# Shaping a minibinder for ATP synthase subunit delta

The starting design is a 75-residue minibinder that lays its first helix against helices of its target, ATP synthase subunit delta from Saprospirales. All structures and binding effects here come from computer prediction, not laboratory measurement.

Target sequence: MSSKRIASRYAKSLIDLAVEQDKLPTILVDFEQLKEAFKNRDLYLMARSPIIKVDQKMDVFKALFAGKVDALTLTFIEVLTHKGRENILPEVVKEFFNQYNKKMGILSVKMTTAVPADEAILASAKAKILSSGISATQVDIRNIVNPDILGGFQLEYDGKVYDASVATHLRNLKQNLRK

Starting design: MTEEEFIQALLYFIILILEYEDDGYVSKKVIRFLKKEFKEFKKLVKEYAKDKSEENQKAAKKQYKKLKKFFKALQ

Predicted structure:
């Protein structure tokens, strides 16, 4: 809770400055790189480590990002690291995209299916969601494959979950039969 | 100082103000003062970006040094 609030404030400050400096597209590209980098477990754990020295963390961040990201992005990482806030960098990246998407009217939707959804299914889902009276102007669907749902789909967006999976339907039928 | 260095300094001061605000170590009156001085620095950086005269650079650099000195005194 407290770390999410702090991460949100840092993300907002960077976005606001980037907008004022006409650098938001550049910073977006850089934050895509940060998002991908923090999928690496060793980097994620290094950032969160209370034992690794600030200079060592800084060396790693510079090795990964110097010359690869804009100077403003690198300064952001460096200042947070010197202030001992590098441990929340993954959450800052998450908050950056949440706030960016909201600013641009982009609704991020997670769609879970038993098998990979084809383009026709994804396009149909996007159209259905947009036509449902939401305020967003664009939908970005991330398809996650989970065979355990057996079929159908699950949608997660805007903090809500809609579950139309076969697994849930069968569970409801089983529950009704047992009473 | 270049325009890019001034922009990096803007980010640096934003983060420091946020840290002191979250910390609760300094009073809200001091935070308001820092935010006011930062707003003046941002204005001067913007003026230098529009007109890269020596006068505008010196004005922005003077305000930069004032903020650095004030933050150093808070340590």
């Amino acid at each position: 809770m407290s770390s999410k609030r702090i991460a949100s404030r840092y993300a907002k400050s960077l976005i606001d400055l980037a907008v004022e400096q006409d650098k938001l597209p550049t910073i977006l590209v850089d934050f895509e790189q940060l998002k991908e980098a923090f999928k690496n477990r060793d980097l994620y754990l290094m950032a969160r480590s209370p034992i690794i020295k600030v200079d060592q963390k800084m060396d790693v961040f510079k090795a990964l990002f110097a010359g690869k990201v804009d100077a403003l992005t690198l300064t952001f990482i460096e200042v947070l690291t010197h202030k001992g806030r590098e441990n929340i960098l993954p959450e800052v990246v998450k908050e950056f995209f949440n706030q960016y998407n909201k600013k641009m009217g982009i609704l991020s939707v997670k769609m879970t299916t038993a098998v990979p959804a084809d383009e026709a299914i994804l396009a149909s889902a996007k159209a259905k969601i947009l036509s449902s009276g939401i305020s967003a102007t664009q939908v970005d669907i991330r398809n996650i494959v989970n065979p355990d749902i057996l079929g159908g789909f699950q949608l997660e967006y805007d903090g809500k979950v809609y579950d139309a999976s076969v697994a849930t339907h069968l569970r409801n039928l089983k529950q009704n039969l047992r009473k | 100082m270049t325009e890019e260095e001034f922009i990096q300094a803007l980010l640096y001061f934003i983060i420091l103000i946020l840290e002191y605000e979250d910390d609760g170590y300094v009073s809200k009156k001091v935070i308001r003062f820092l935010k006011k001085e930062f707003k003046e620095f941002k204005k001067l950086v913007k003026e230098y970006a529009k007109d890269k005269s020596e006068e505008n650079q010196k004005a922005a650099k003077k305000q930069y040094k004032k903020l650095k000195k004030f933050f150093k005194a808070l340590q």

On binder helix 1, L10, L11, I14 and I15 cover a hydrophobic surface that includes target L14, L17, L72, F76, V79 and L80. Further along, binder E19, E21 and D22 form salt bridges among target R5, R9 and R85. From helix 2, binder K42 pairs with target E20.

Each mutant is made from, and compared with, the working design, meaning the best binder so far.

## Q8N, E19P and K42W

Do Q8N, E19P and K42W together make a better or a worse binder?

Result: A far worse one, by prediction. Originally, binder Q8 rests on target T75, binder E19 bonds with target Y10 and R85, and binder K42 pairs with target E20. The mutant cannot be placed reliably. Proline may distort helix 1, but the mutations' effects cannot be separated.

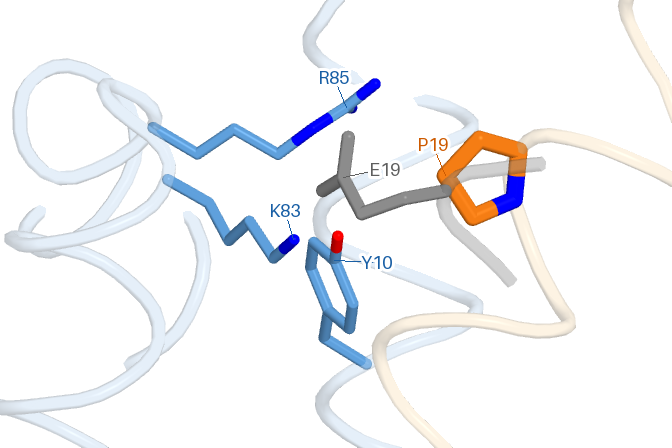
E19P beside target Y10, K83 and R85, with the old side chain gray, the new one orange and target residues blue. In every panel, a dashed line is a polar contact in that particular model; the description keeps to bonds found in a majority of the models.

## I15L

True or false: the I15L mutant and the working design bind about equally?

Result: False; the mutant is predicted to bind better. Leucine keeps isoleucine's contacts with target F76 and V79 and trades target L80 for Y10. Moving the side chain's branch outward may improve the fit, and leucine generally suits helices. I15L joins the working design.

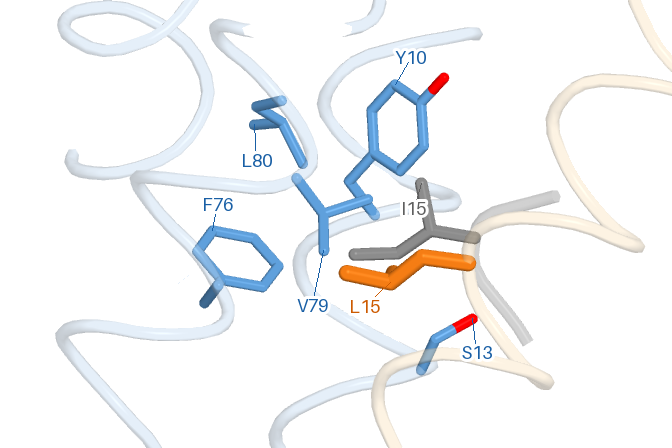
I15L among target Y10, F76, V79 and L80.

## E4R

If the working design acquires E4R, which way does binding move?

Result: Sharply downward, the prediction says. Early in helix 1, glutamate sits near the like-charged target D70, whereas arginine lies against target A71. That looks harmless, but binder L11 loses target L14 and binder I14 loses target L17, suggesting disturbed packing further along.

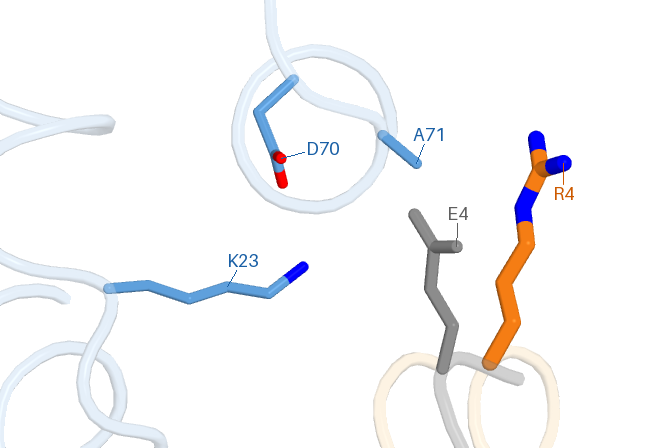
E4R near target K23, D70 and A71.

## L15W

What verdict would you give L15W?

Result: Unfavorable; predicted binding falls steeply. Leucine nestles against target Y10, F76 and V79, while the tryptophan mutant finds no dependable docking position. Its double ring is probably too bulky for this spot.

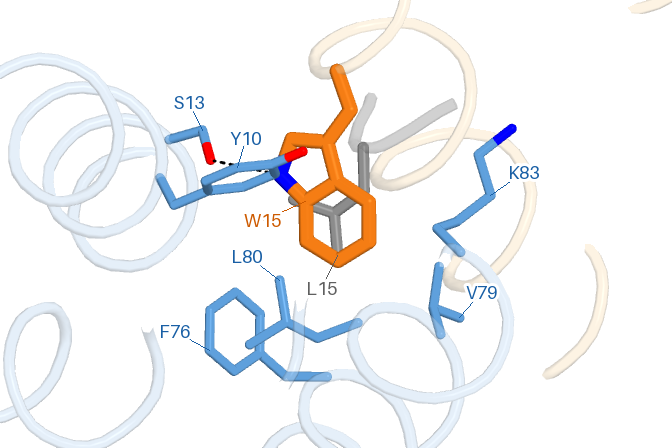
L15W with target Y10, F76, V79 and L80.

## E19R

Does E19R make the binder less effective?

Result: Yes, it is predicted to be less effective. Glutamate's hydrogen bond to target Y10 gives way to one from arginine to the backbone of target K83. The new positive charge lies near target R85, and binder K35 now approaches target R9. Repulsion and the lost tyrosine bond plausibly outweigh the gain.

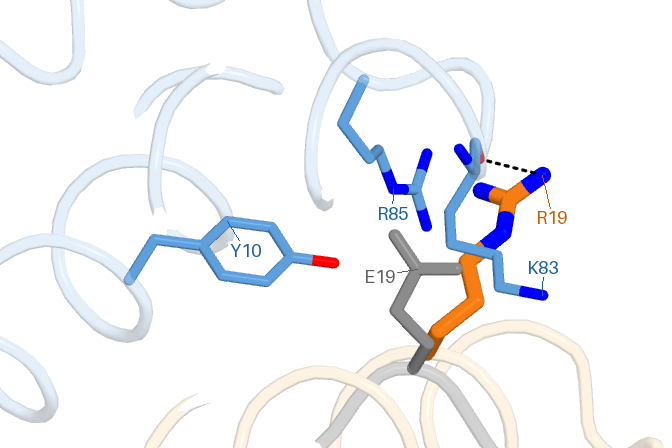
E19R beside target Y10, K83 and R85.

## Q8R, L10F and D22K

Would you judge the binder better or worse with Q8R, L10F and D22K?

Result: Far worse, as modelled. Beforehand, binder Q8 only grazes target A71, L72 and T75, binder L10 meets target L17, and binder D22 pairs with target R9. Afterward, no trustworthy complex emerges. Lysine facing an arginine-rich patch is a reasonable suspect, though unproven.

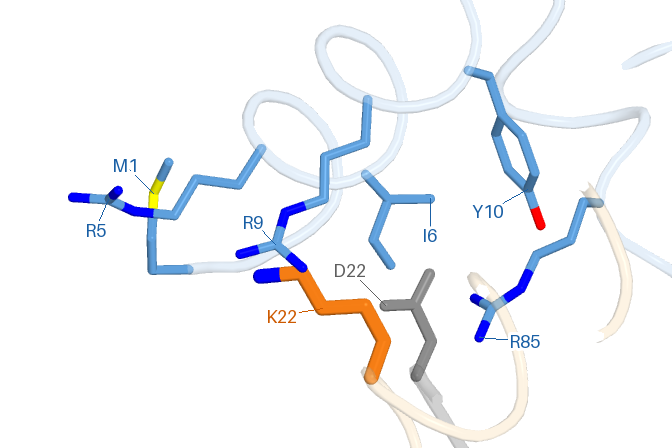
D22K near target R5, I6, R9 and R85.

## L10F

L10F alone leaves binding about the same: true or false?

Result: False; computed binding is worse. Phenylalanine touches target L17 just as leucine does, but binder I7 loses target L72, perhaps because the ring nudges helix 1. This mutation alone does not reproduce the preceding mutant's larger decline.

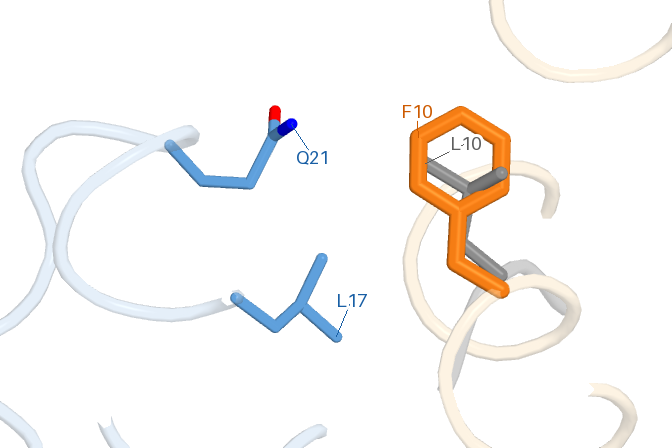
L10F beside target L17 and Q21.

## Y12N

Suppose the working design takes on Y12N: where does binding go?

Result: Most likely a long way down, by prediction. Tyrosine leans on target V79, whereas the small, polar asparagine merely brushes target T75 and V79. Binder I14 also loses target L17. Position 12 seems to need a substantial nonpolar surface.

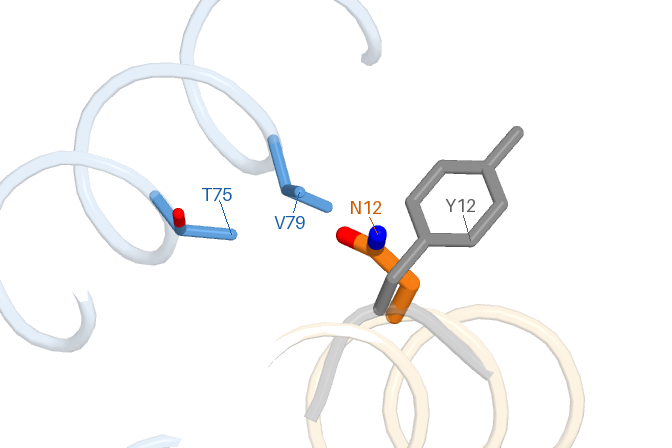
Y12N beside target T75 and V79.

## L16S, L18W and D22Y

How would you rate L16S, L18W and D22Y together?

Result: Strongly unfavorable for predicted binding. At binder position 16, packing against target K83 becomes a hydrogen bond. Position 18 still meets target R9, while position 22 exchanges its salt bridge to that arginine for contact with target I6. Binder I7, L11 and I14 lose target L72, L14 and L17, respectively. The helix appears to sit less snugly, though no single mutation can be blamed.

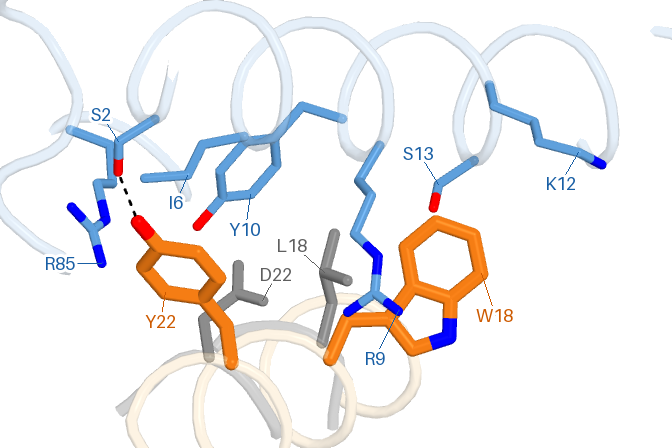
D22Y and L18W near target I6, R9, Y10 and S13.

## L11D

Is the binder less effective with L11D?

Result: Yes, it is expected to be far less effective. Binder L11 sits amid target L14, L17, L72, T75 and F76, and with aspartate there is no credible bound arrangement. Burying a charge among such nonpolar neighbors is probably too costly.

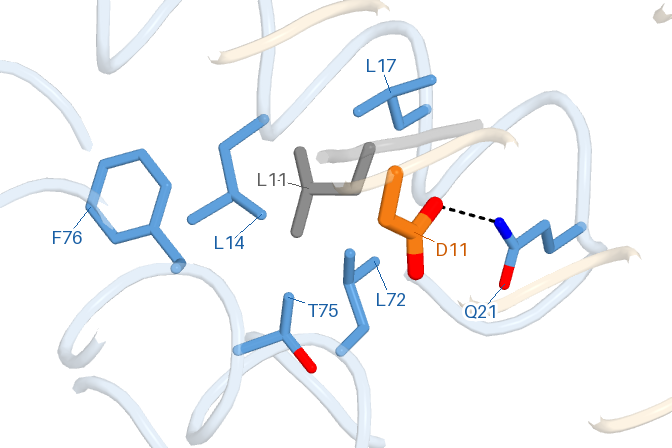
L11D among target L14, L17, L72, T75 and F76.

## L11I

Does L11I give a better or a worse binder?

Result: A much worse one in the prediction. Isoleucine retains target L72, T75 and F76 and adds V79, but lets go of target L14 and L17. Binder I7 also loses target Q21, and binder I14 loses target L17. This pocket apparently needs leucine's shape as well as its hydrophobicity.

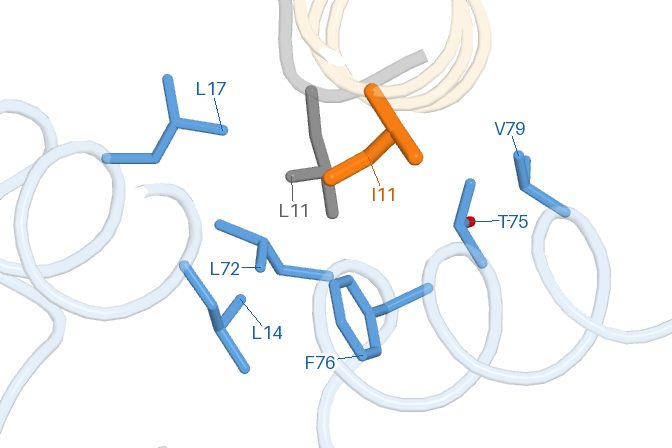
L11I among target L14, L17, L72, F76 and V79.

## A49Q

True or false: A49Q makes little difference to binding?

Result: False; modelled binding improves. On helix 2, alanine has no lasting contact with the target, while the longer glutamine hydrogen-bonds to target Q21. This likely adds an anchor beside the hydrophobic core. A49Q is carried forward with I15L.

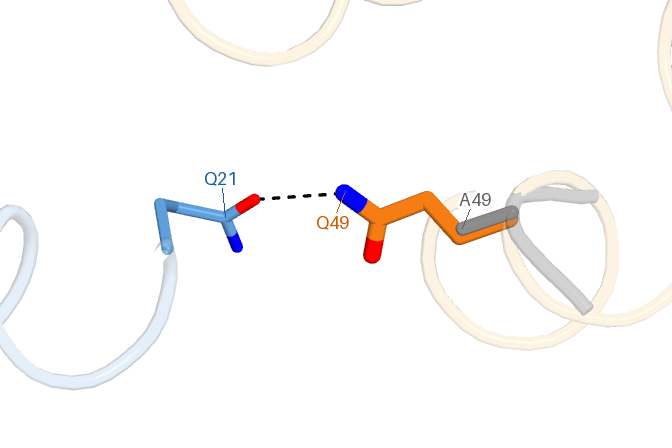
A49Q beside target Q21.

## L18I, E19S and D22E

With L18I, E19S and D22E added, which direction would binding take?

Result: Upward, according to the prediction. Binder I18 preserves the packing against target R9 and Y10. Binder S19 keeps the hydrogen bond to target Y10 but gives up the salt bridge to target R85. Binder E22 holds target R9 and also reaches target R5 for a salt bridge and target I6 for packing.

Elsewhere, binder I14 gains target S13 and binder L15 gains target L80, although binder K35 nears the like-charged target R9. Glutamate's longer reach may help, but the credit belongs to the set. All three enter the working design.

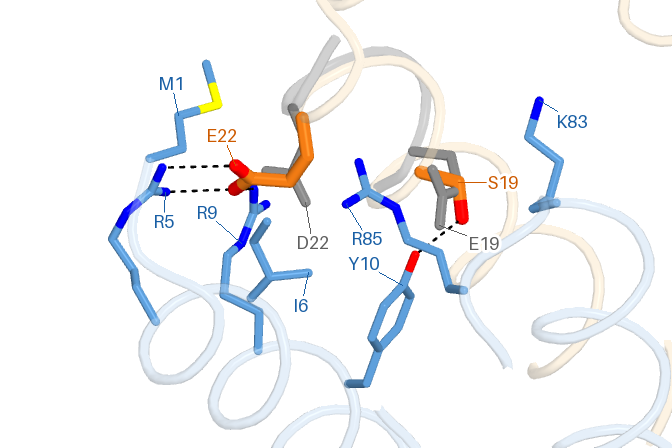
D22E and E19S with target R5, I6, R9, Y10, K83 and R85.

## L15W revisited

What is your verdict on L15W in this new setting?

Result: Unfavorable again, with a large predicted drop. Tryptophan keeps target Y10, F76 and V79, trades target L80 for L14, and hydrogen-bonds to target S13. However, binder I7 loses target L72 and binder S19 loses target K83. Accommodating the ring seems to cost contacts on either side.

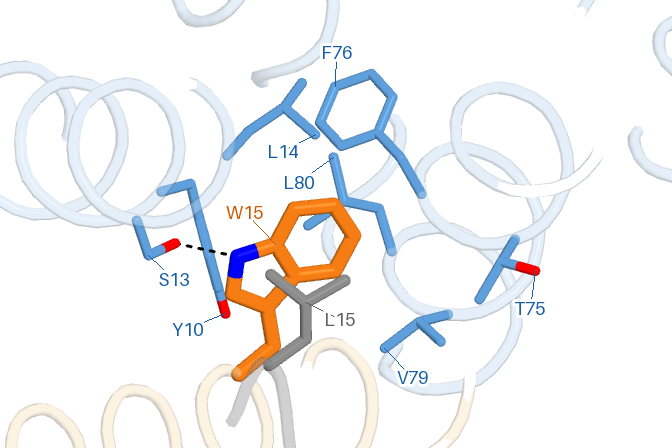
L15W among target Y10, S13, L14, F76 and V79.

## L15Y, E21W and E22Q

Do L15Y, E21W and E22Q leave the binder less effective?

Result: Yes, far less, as computed. The mutations replace the leucine lying against target Y10, F76, V79 and L80 and remove the acids serving target R5 and R9. No convincing placement remains, so crowding and lost charge pairing are only possible explanations.

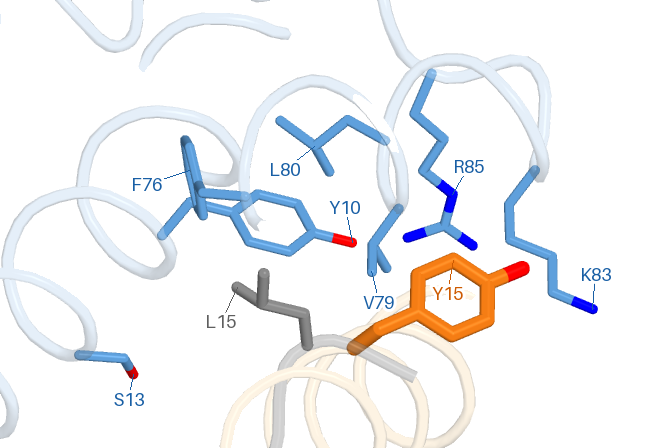
L15Y among target Y10, F76, V79 and L80.

## K42M

Is the K42M mutant a better or a worse binder?

Result: Neither; predicted binding stays comparable. Lysine's salt bridge to target E20 disappears, and methionine makes no persistent contact. Binder K46 pairs with target E20 instead, which may compensate. The working design keeps K42.

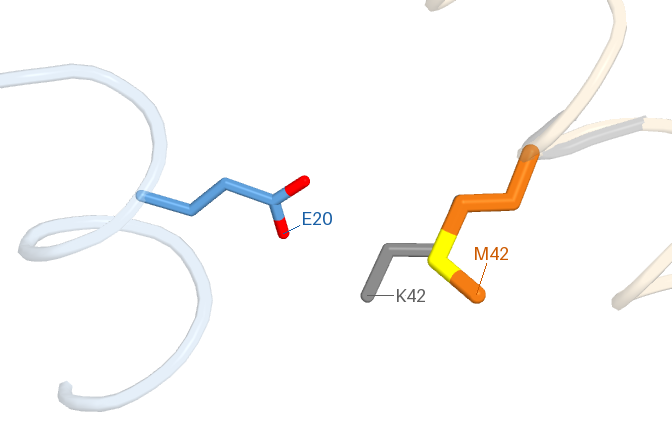
K42M near target E20.

## Y12L

The Y12L mutant and the working design bind about equally: true or false?

Result: True, in the prediction. Leucine covers target V79 as tyrosine does. Together with Y12N, this suggests that nonpolar bulk matters here more than an aromatic ring. The working design keeps Y12.

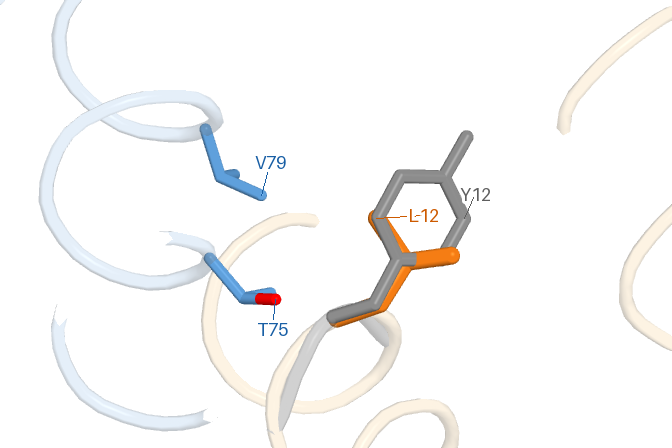
Y12L beside target T75 and V79.

## What this target wants

The best design overall carries I15L, L18I, E19S, D22E and A49Q. It is predicted to bind far better than the start, with a confidently modelled interface.

Final design: MTEEEFIQALLYFILLIISYEEDGYVSKKVIRFLKKEFKEFKKLVKEYQKDKSEENQKAAKKQYKKLKKFFKALQ

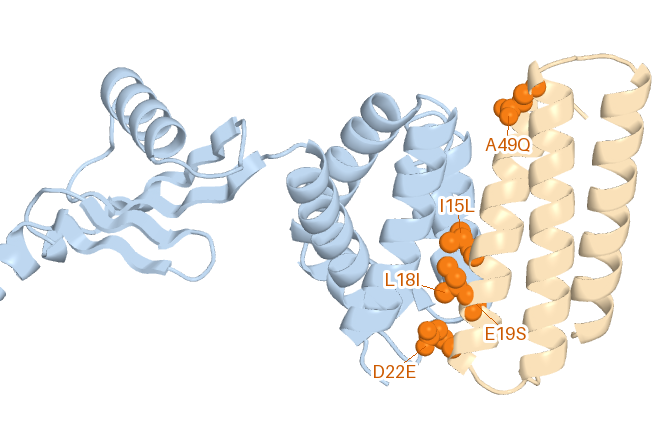
The final complex, with the target pale blue, the binder pale orange and side chains that differ from the start as orange spheres.

The predictions favor a closely fitted hydrophobic face on binder helix 1. Leucine does best at position 11, against target L14, L17, L72 and F76, and at position 15, against target Y10, F76, V79 and L80. Binder position 10 prefers leucine to phenylalanine, while position 12 accepts tyrosine or leucine over target V79.

Around that core, the favored design offers acids to the target's arginines: binder E21 and E22 to target R9, E22 also to target R5, and binder D23 to target R85. Binder I18 packs beside them, binder S19 hydrogen-bonds to target Y10, and binder Q49 to target Q21. Binder K42 appears replaceable when a nearby lysine can reach target E20.

The predictions argue against aspartate or isoleucine at binder position 11, tryptophan at 15, asparagine at 12, and arginine at 4 or 19. Proline at 19, tyrosine at 15 and removal of the acid at 22 also look risky, though that evidence comes only from combined mutations.